The target was an MmcQ/YjbR family DNA-binding protein from Chromobacteriaceae.

Target sequence: MFHVKPDLADLEHCALALPGATLDVKWGDVRVASVDGRMFATFHREVVAYKVAPDDFLALSGLPGVRPAPYLARARWIAVSDCSALTMTDLKAGLATSWKLVVQKLPRARRAFYSRPSSEAEREGE

Starting minibinder sequence: SEAEWRRKFEDAARSFREPFADIDDPATIEAMVRISERVAREEGARAGYNALHSFILEAVGVPQ

The predicted pose of the binder on its target:
């Protein structure tokens, strides 16, 4: 029976597999995942924090083991300390969503560097 | 030393501000830094750093 601390090493590995992701230690002891110099996840002890879609923020923030990141509420970040409601699979999908939301806020030219159009195969023919 | 803790404080403040520049509440970040600077003036740079570090952990959702 698992009331379970998130496995941060596994989540960090997952975050680093996203295109252009880097991991740095900031503020003495917080591991920070970034893309194009913009953070999309943090890892400290038993807590992973990341950005969520606006429509999901209130619902996710109310789950056991999940809270809004207090000073990042306008940016709609959640902090997850217990993965009983959000499983590790959910957390990995959340990291990918956070990465995407951060990339979507980049200037259009920068965004294209990290994004691939869904119809890229249809455009190759030149 | 006080100088060493002052440098650690200033580095933490810069690295806190910098990543959050792409997130939409720089005024809250600046207020936390200003409170921590007051602690540094009144209690010493080590105390100021510890106050700032607590704000950073709270900002990323680490329970106190």
């Amino acid at each position: 029976m698992f009331h379970v601390k998130p496995d941060l090493a596994d989540l960090e590995h997952c975050a680093l597999a996203l295109p252009g992701a880097t991991l740095d230690v900031k503020w003495g002891d917080v591991r920070v995942a970034s893309v194009d110099g913009r953070m999309f996840a943090t890892f400290h002890r038993e807590v992973v924090a990341y950005k969520v879609a606006p429509d999901d923020f209130l619902a996710l923030s109310g789950l056991p083991g999940v809270r809004p990141a207090p000073y990042l509420a306008r940016a709609r970040w959640i902090a997850v300390s217990d993965c009983s409601a959000l499983t590790m699979t959910d957390l990995k999908a959340g990291l990918a969503t956070s990465w995407k939301l951060v990339v979507q806020k980049l200037p259009r030219a920068r965004r294209a560097f990290y994004s691939r159009p869904s119809s890229e195969a249809e455009r190759e023919g030149e | 030393s006080e100088a060493e803790w002052r440098r650690k404080f200033e580095d933490a403040a810069r690295s806190f501000r910098e990543p959050f520049a792409d997130i939409d509440d720089p005024a809250t970040i600046e207020a936390m830094v200003r409170i921590s600077e007051r602690v540094a003036r009144e209690e010493g740079a080590r105390a100021g750093y510890n106050a700032l570090h607590s704000f950073i952990l709270e900002a990323v959702g680490v329970p106190q």

All structures and binding outcomes described here were computed, not measured.

## Step 1: P19S+V60L

With P19S+V60L, the modelled interaction got much stronger, and this variant became the incumbent, the design to build on. The starting binder could not be placed reliably on the target. Now S19, in helix 1, hydrogen-bonded to target K26 and lay against W27 and M39, while L60, in helix 3, met target T42. Removing a proline may have steadied the helix, and leucine may have filled more space, but their contributions were not separated.

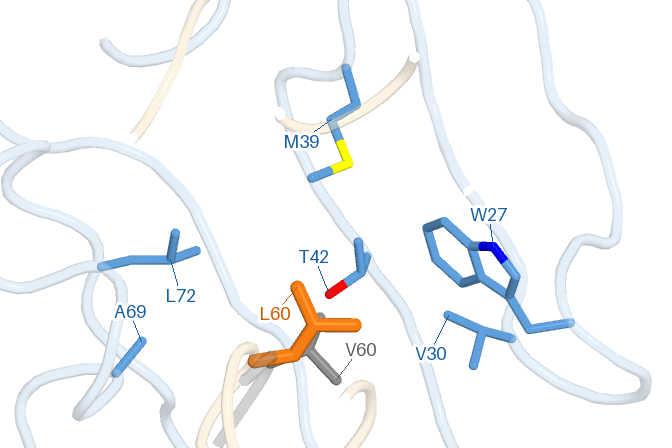
Binder V60L, with the old side chain gray and the new one orange, among target W27, V30, M39, T42, A69 and L72 in blue. The close-ups each come from a single predicted structure, whose polar contacts are dashed; the text goes by what most predictions agree on, which may be fewer bonds.

## Step 2: S19G+Y49R

S19G+Y49R came out far behind in the prediction. Glycine gave up the serine's contacts with target K26 and W27 and only grazed M39. In helix 3, R49 kept the hydrogen bond that tyrosine had made to the target's W27 backbone. The visible loss thus lay at position 19, where glycine could also loosen the helix, though arginine may have shared the blame.

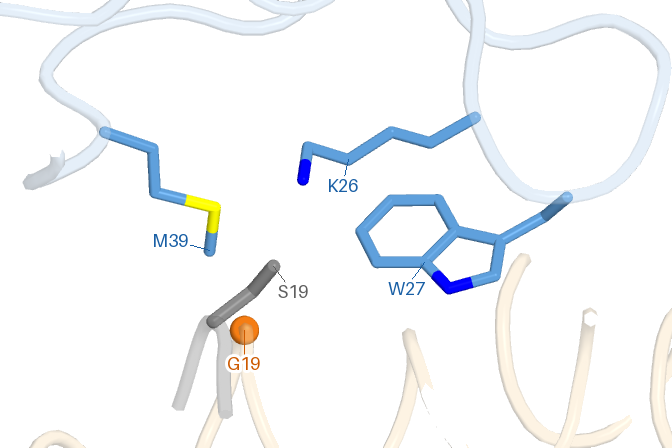
Binder S19G beside target K26, W27 and M39.

## Step 3: S19D+V62A

The pair S19D+V62A was predicted to diminish binding. D19 formed a salt bridge with target K26 and still touched W27, but lost M39. In the binder's tail, A62 reached target H44 without the valine's contact with V47. The new charge pair apparently did not make up for the reduced nonpolar packing.

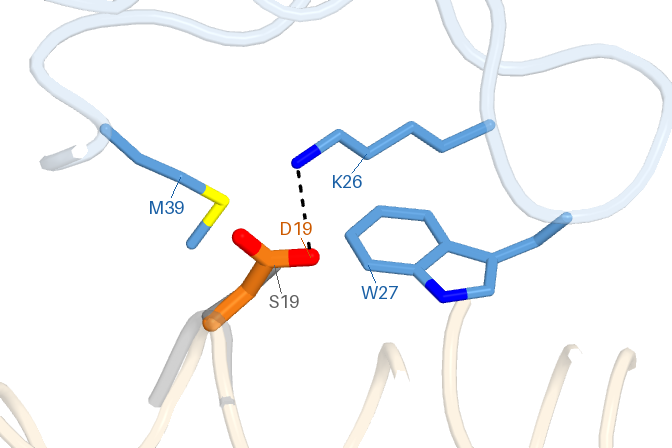
Binder S19D with target K26, W27 and M39.

## Step 4: A12V+S15I

A12V+S15I left predicted binding about the same, and neither replacement was kept. V12 rested against target W27, which alanine had scarcely reached. I15 packed against target K26 and W27 but could not make the serine's hydrogen bond to W27. Added hydrophobic contact along helix 1 may have roughly balanced that loss.

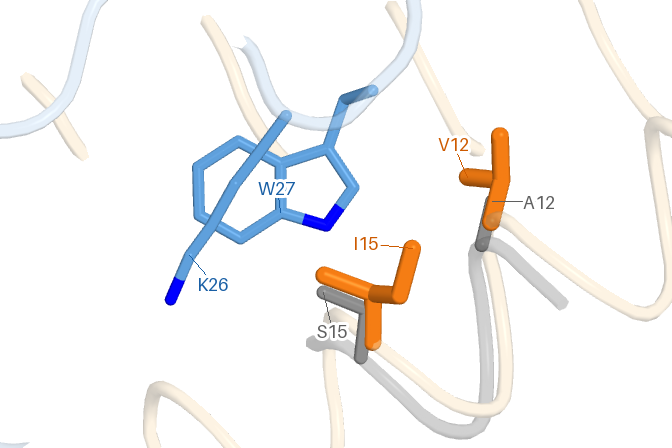
Binder A12V+S15I next to target K26 and W27.

## Step 5: F20W+A59L

F20W+A59L was predicted to destabilize the complex greatly. Binder F20 had fitted against target W27, M39 and L72, and tryptophan lost the W27 contact. L59 exchanged alanine's packing against target Y71 for glancing contacts from A69 to L72. Binder Y49 gained a hydrogen bond to the target's G28 backbone, but both larger side chains seemed to fit less snugly.

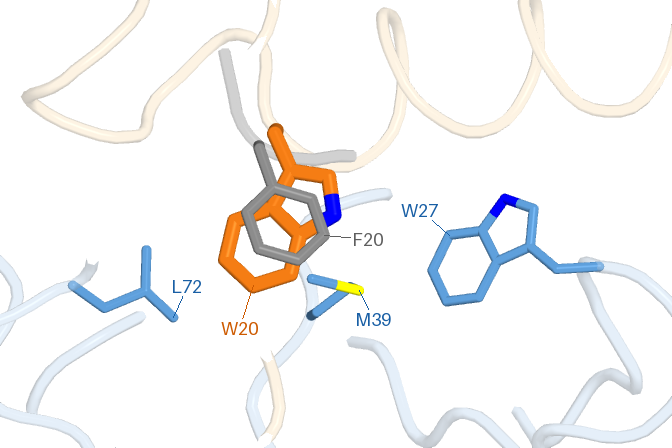
Binder F20W among target W27, M39 and L72.

## Step 6: A59W

On its own, A59W made the modelled interaction weaker. Tryptophan preserved the contact with target Y71 and added L72, so the contacts did not explain the decline. One possibility is that the end of helix 3 could accommodate a large ring only with strain.

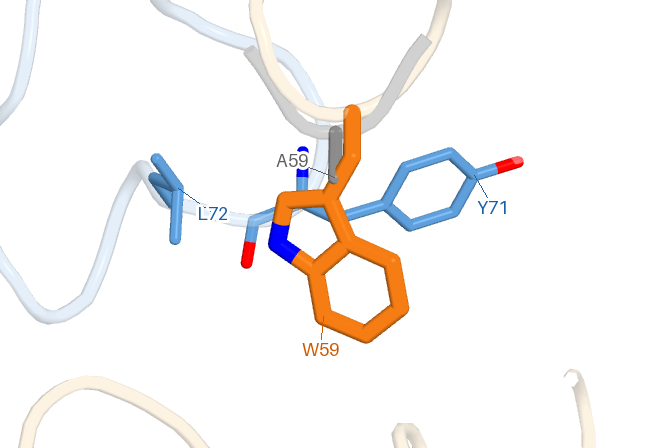
Binder A59W against target Y71 and L72.

## Step 7: M32A+G61Q

The prediction put M32A+G61Q far behind the incumbent. Shortening M32 in helix 2 removed its contact with target Y71, which binder E58 also lost. G61 had hydrogen-bonded to target R67 through its backbone; glutamine bonded to R67 and the P68 backbone and packed against R67, A69, P70 and A79. Those gains may have come at a cost, since glycine just beyond a helix often adopts a backbone shape that other residues tolerate poorly.

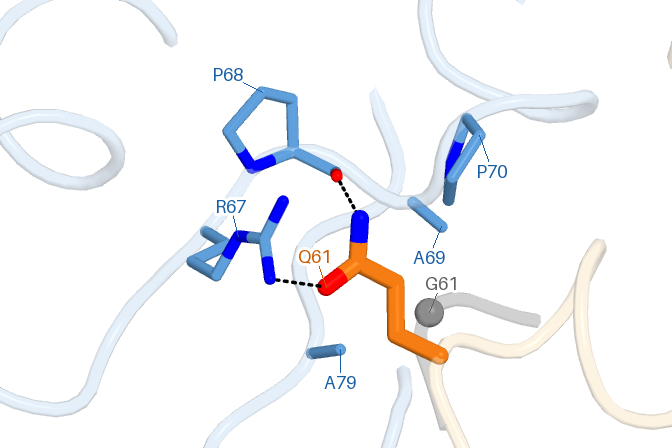
Binder G61Q with target R67, P68, A69, P70 and A79.

## Step 8: F20Y+I23F

F20Y+I23F was predicted to diminish binding sharply. Y20 held none of phenylalanine's contacts. In the following loop, I23 had touched target M39, L72, A75 and W77, whereas F23 took over the former partners of F20: W27, M39 and L72. Binder S19 also lost its hydrogen bond to target K26, and binder D22 its salt bridge to target R38. The added hydroxyl, the added ring or both apparently rearranged a closely fitted hydrophobic patch.

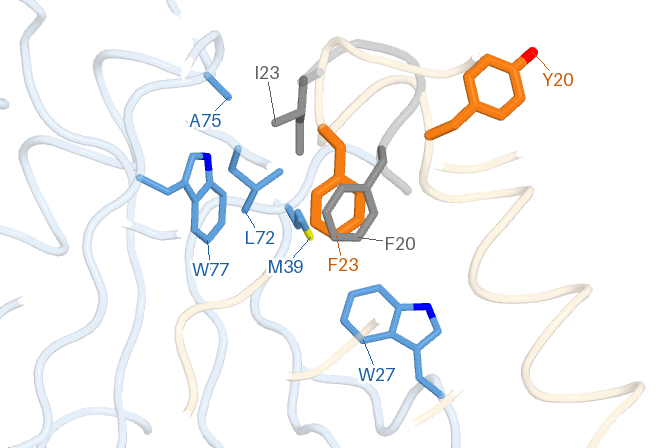
Binder F20Y+I23F among target W27, M39, L72, A75 and W77.

## Step 9: L60Y

After L60Y, the modelled interaction got much weaker. Leucine had sat against target T42, but with tyrosine the binder no longer had a dependable placement at all. Because this replacement came alone, it marked position 60 as sensitive, probably because a rigid ring with a polar tip did not fit the space.

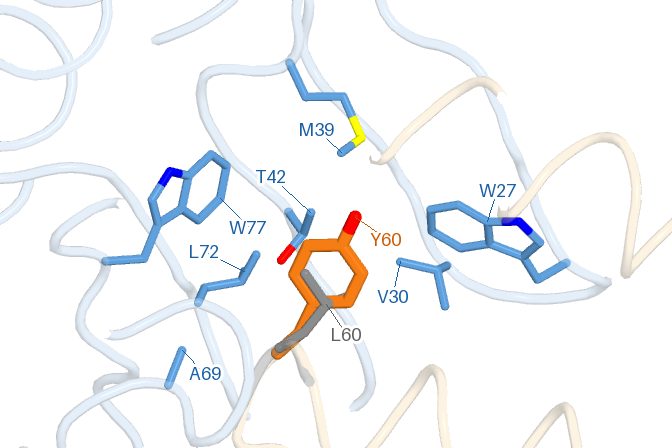
Binder L60Y with target W27, V30, M39, T42, A69, L72 and W77.

## Step 10: D24L+T28Y

D24L+T28Y was predicted to boost binding, and both replacements entered the incumbent. Loop residue D24 had only skimmed target Y71, L72 and R74, and T28 in helix 2 had hardly reached Y71. Now L24 packed against Y71 and L72, and Y28 against Y71. This target loop seemed to favor larger, more hydrophobic partners here. Binder A12 and Y49 also gained hydrogen bonds to target W27 and G28, respectively.

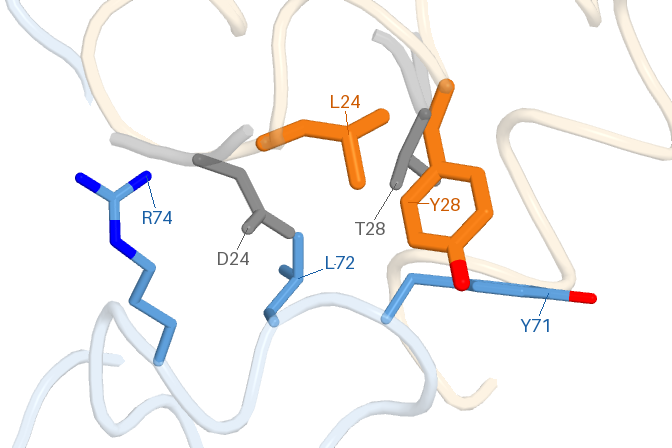
Binder D24L+T28Y near target Y71, L72 and R74.

## Step 11: L24M

L24M came out ahead in the prediction and was carried forward. Methionine touched the same target residues as leucine, Y71 and L72, so no new partner accounted for the gain. Its flexible, unbranched side chain may have followed that surface more closely.

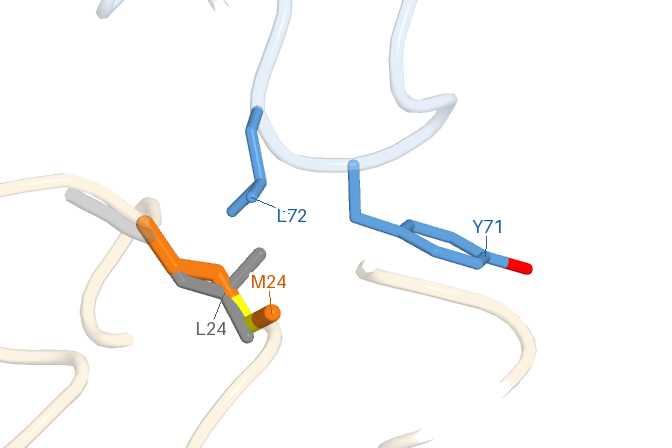
Binder L24M beside target Y71 and L72.

## Step 12: M32V+L60T

Together, M32V+L60T were predicted to destabilize the complex. V32 lost methionine's contact with target Y71, although binder F55 picked one up. T60 still met target T42. Threonine is shorter and more polar than leucine, and both new residues branch next to the backbone, which tends to suit helices less well. Either feature could have mattered.

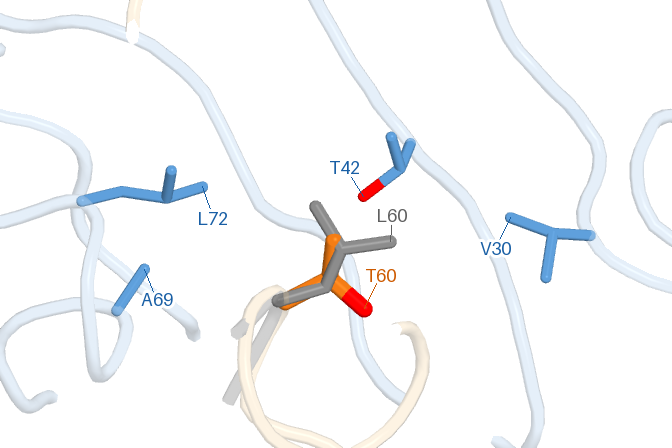
Binder L60T among target V30, T42, A69 and L72.

## Step 13: A12M+R17E

A12M+R17E finished about level in the prediction, leaving the incumbent in place. M12 made fuller contact with target W27 than alanine had, while position 17 had no lasting target contact with either charge. Binder S15 stopped packing against W27, and binder Y49 lost its bonds to the target backbone at W27 and G28, perhaps cancelling any gain.

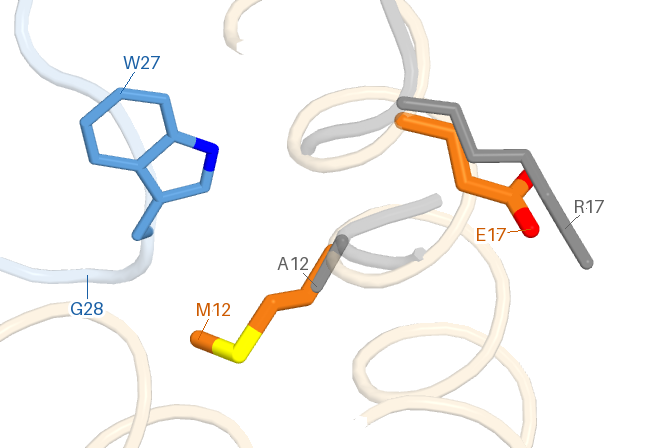
Binder A12M+R17E with target W27 and G28.

## Step 14: F16I+A59S

The modelled interaction got weaker with F16I+A59S. I16 leaned on target W27, which phenylalanine had only brushed, and S59 still touched target Y71. The losses appeared elsewhere: binder M32 left Y71, and binder Y49 lost its bond to the target's G28 backbone. The replacements may have shifted how the binder's helices sat together.

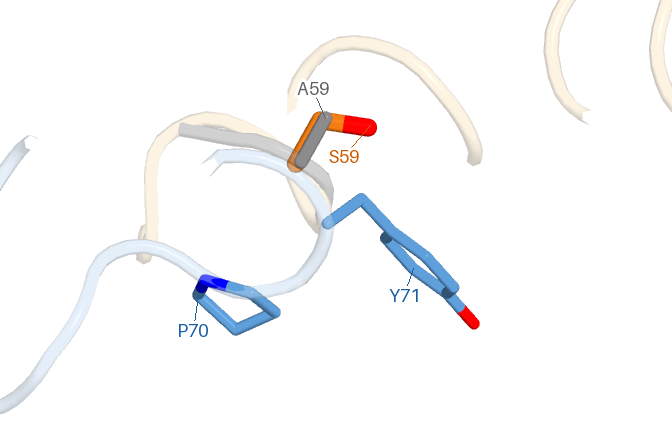
Binder A59S next to target P70 and Y71.

## Step 15: F16V+Y49I

F16V+Y49I fell behind the incumbent in the prediction. V16 gained packing against target W27, but I49, lacking tyrosine's reach and hydroxyl, lost the hydrogen bonds to the W27 and G28 backbone. Binder H53 lost its bond to that backbone too, and binder S15 and M24 shed some packing. A looser hold on this target loop was a plausible cause.

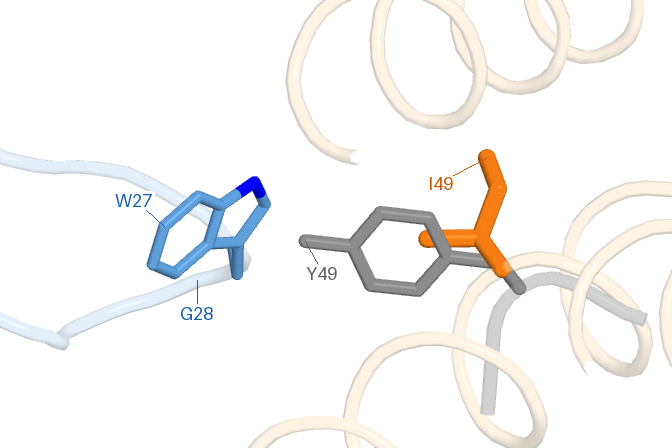
Binder Y49I near target W27 and G28.

## Step 16: F16W+G61I

F16W+G61I was predicted to destabilize the complex severely. W16 remained marginal to target W27. I61 pressed against target H44, in place of glycine's light contacts with V47, R67, P70 and A79, and binder M32 and E58 both lost target Y71. As in step 7, a side chain at position 61 may have displaced the end of helix 3, though a second replacement clouded both cases.

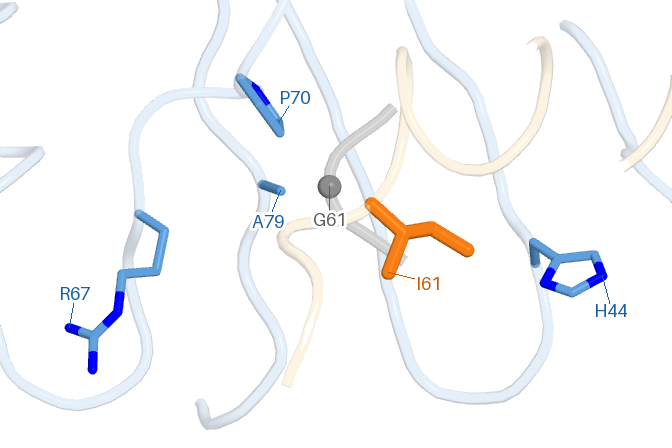
Binder G61I with target H44, R67, P70 and A79.

## Step 17: M32I

M32I made little difference to the modelled interaction and was not adopted. Isoleucine lost methionine's contact with target Y71, so that contact appeared dispensable in this incumbent. This suggested that the setback in step 12 arose from L60T or from some other effect of valine, such as poorer packing within the binder.

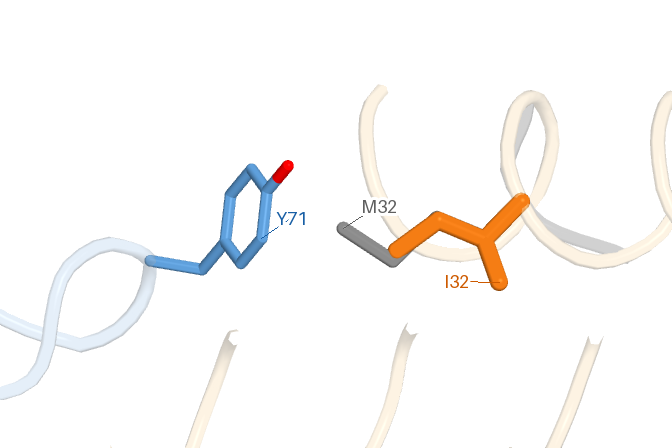
Binder M32I beside target Y71.

## Step 18: H53S+V62K

H53S+V62K was predicted to diminish binding. From helix 3, H53 had packed against target W27 and hydrogen-bonded to its backbone and to D29; the shorter serine retained only a faint contact with W27. K62 traded valine's packing against target H44 and V47 for a bond from its own backbone to R67. Binder M24 and A59 also lost target Y71, so the cost may have been spread across the interface.

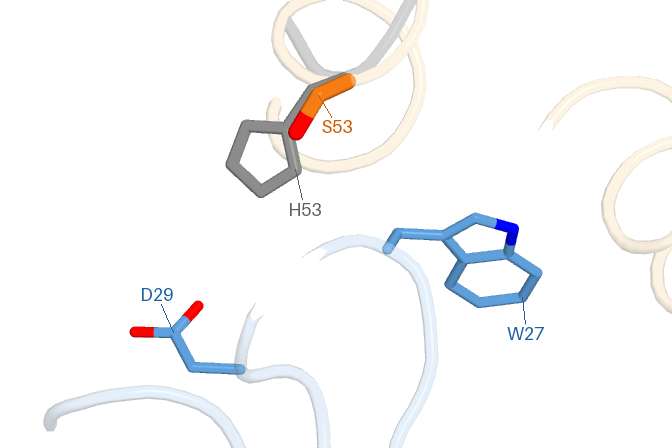
Binder H53S with target W27 and D29.

## Step 19: K8R+H53R

With K8R+H53R, predicted binding was essentially unchanged, and the incumbent stayed. Position 8 made no consistent target contact before or after. R53 kept the bond to the target's W27 backbone, formed a salt bridge with D29 and bonded to H44, but no longer packed against W27. Binder S15 and Y49 lost their bonds to W27, and binder A59 left target Y71, possibly offsetting the new polar contacts.

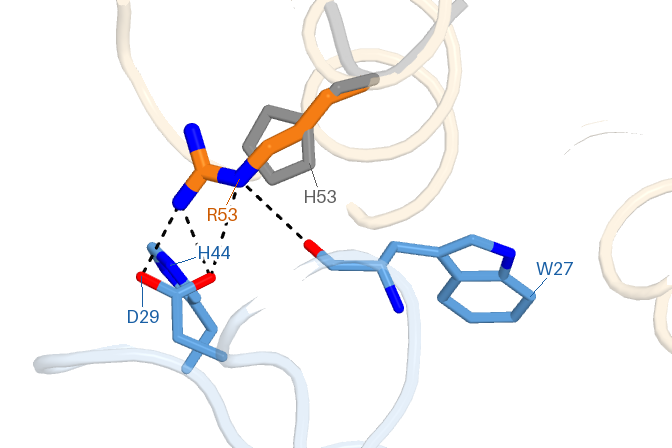
Binder H53R among target W27, D29 and H44.

## The final design and what the predictions favored

The best design was the incumbent from step 11, which carried P19S+D24M+T28Y+V60L relative to the start. It came out far ahead of the starting binder in the prediction, with a confidently modelled interface.

Final sequence: SEAEWRRKFEDAARSFRESFADIMDPAYIEAMVRISERVAREEGARAGYNALHSFILEALGVPQ

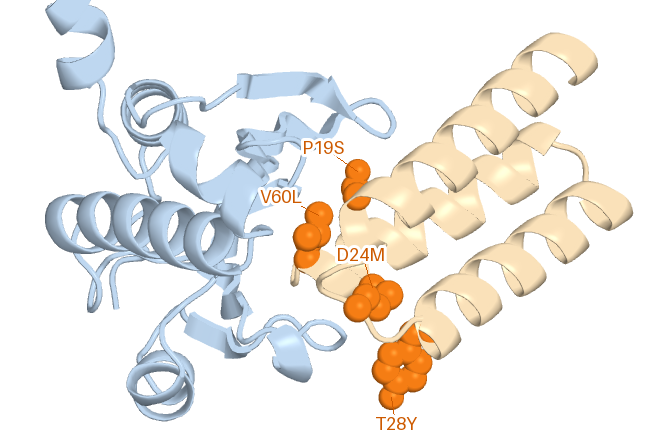
The whole final complex, with the target pale blue, the binder pale orange and side chains that differ from the start as orange spheres.

The predictions favored a closely fitted hydrophobic center, with binder F20 and I23 covering the target patch around W27, M39, L72 and W77, and leucine at position 60 against target T42. Beside target Y71 and L72, they preferred a nonpolar residue at binder position 24, methionine over leucine, accompanied by Y28 and a small alanine at 59.

Around the target loop from K26 to D29, the favored design supplied hydrogen bonds through S15, S19, Y49 and H53, although variants with isoleucine at 15 or arginine at 53 did about as well. Binder D22 paired with target R38, and the tail kept glycine at 61 and valine at 62, the latter against target H44 and V47.

The clearest things to avoid were tyrosine at binder position 60 and tryptophan at 59, each tested alone. Paired replacements also argued, less directly, against enlarging F20 or I23 and against replacing F16, S19, Y49, G61 or V62. Overall, the predictions favored side chains that suited the available space and preserved their neighbors' contacts over those that merely touched more of the target.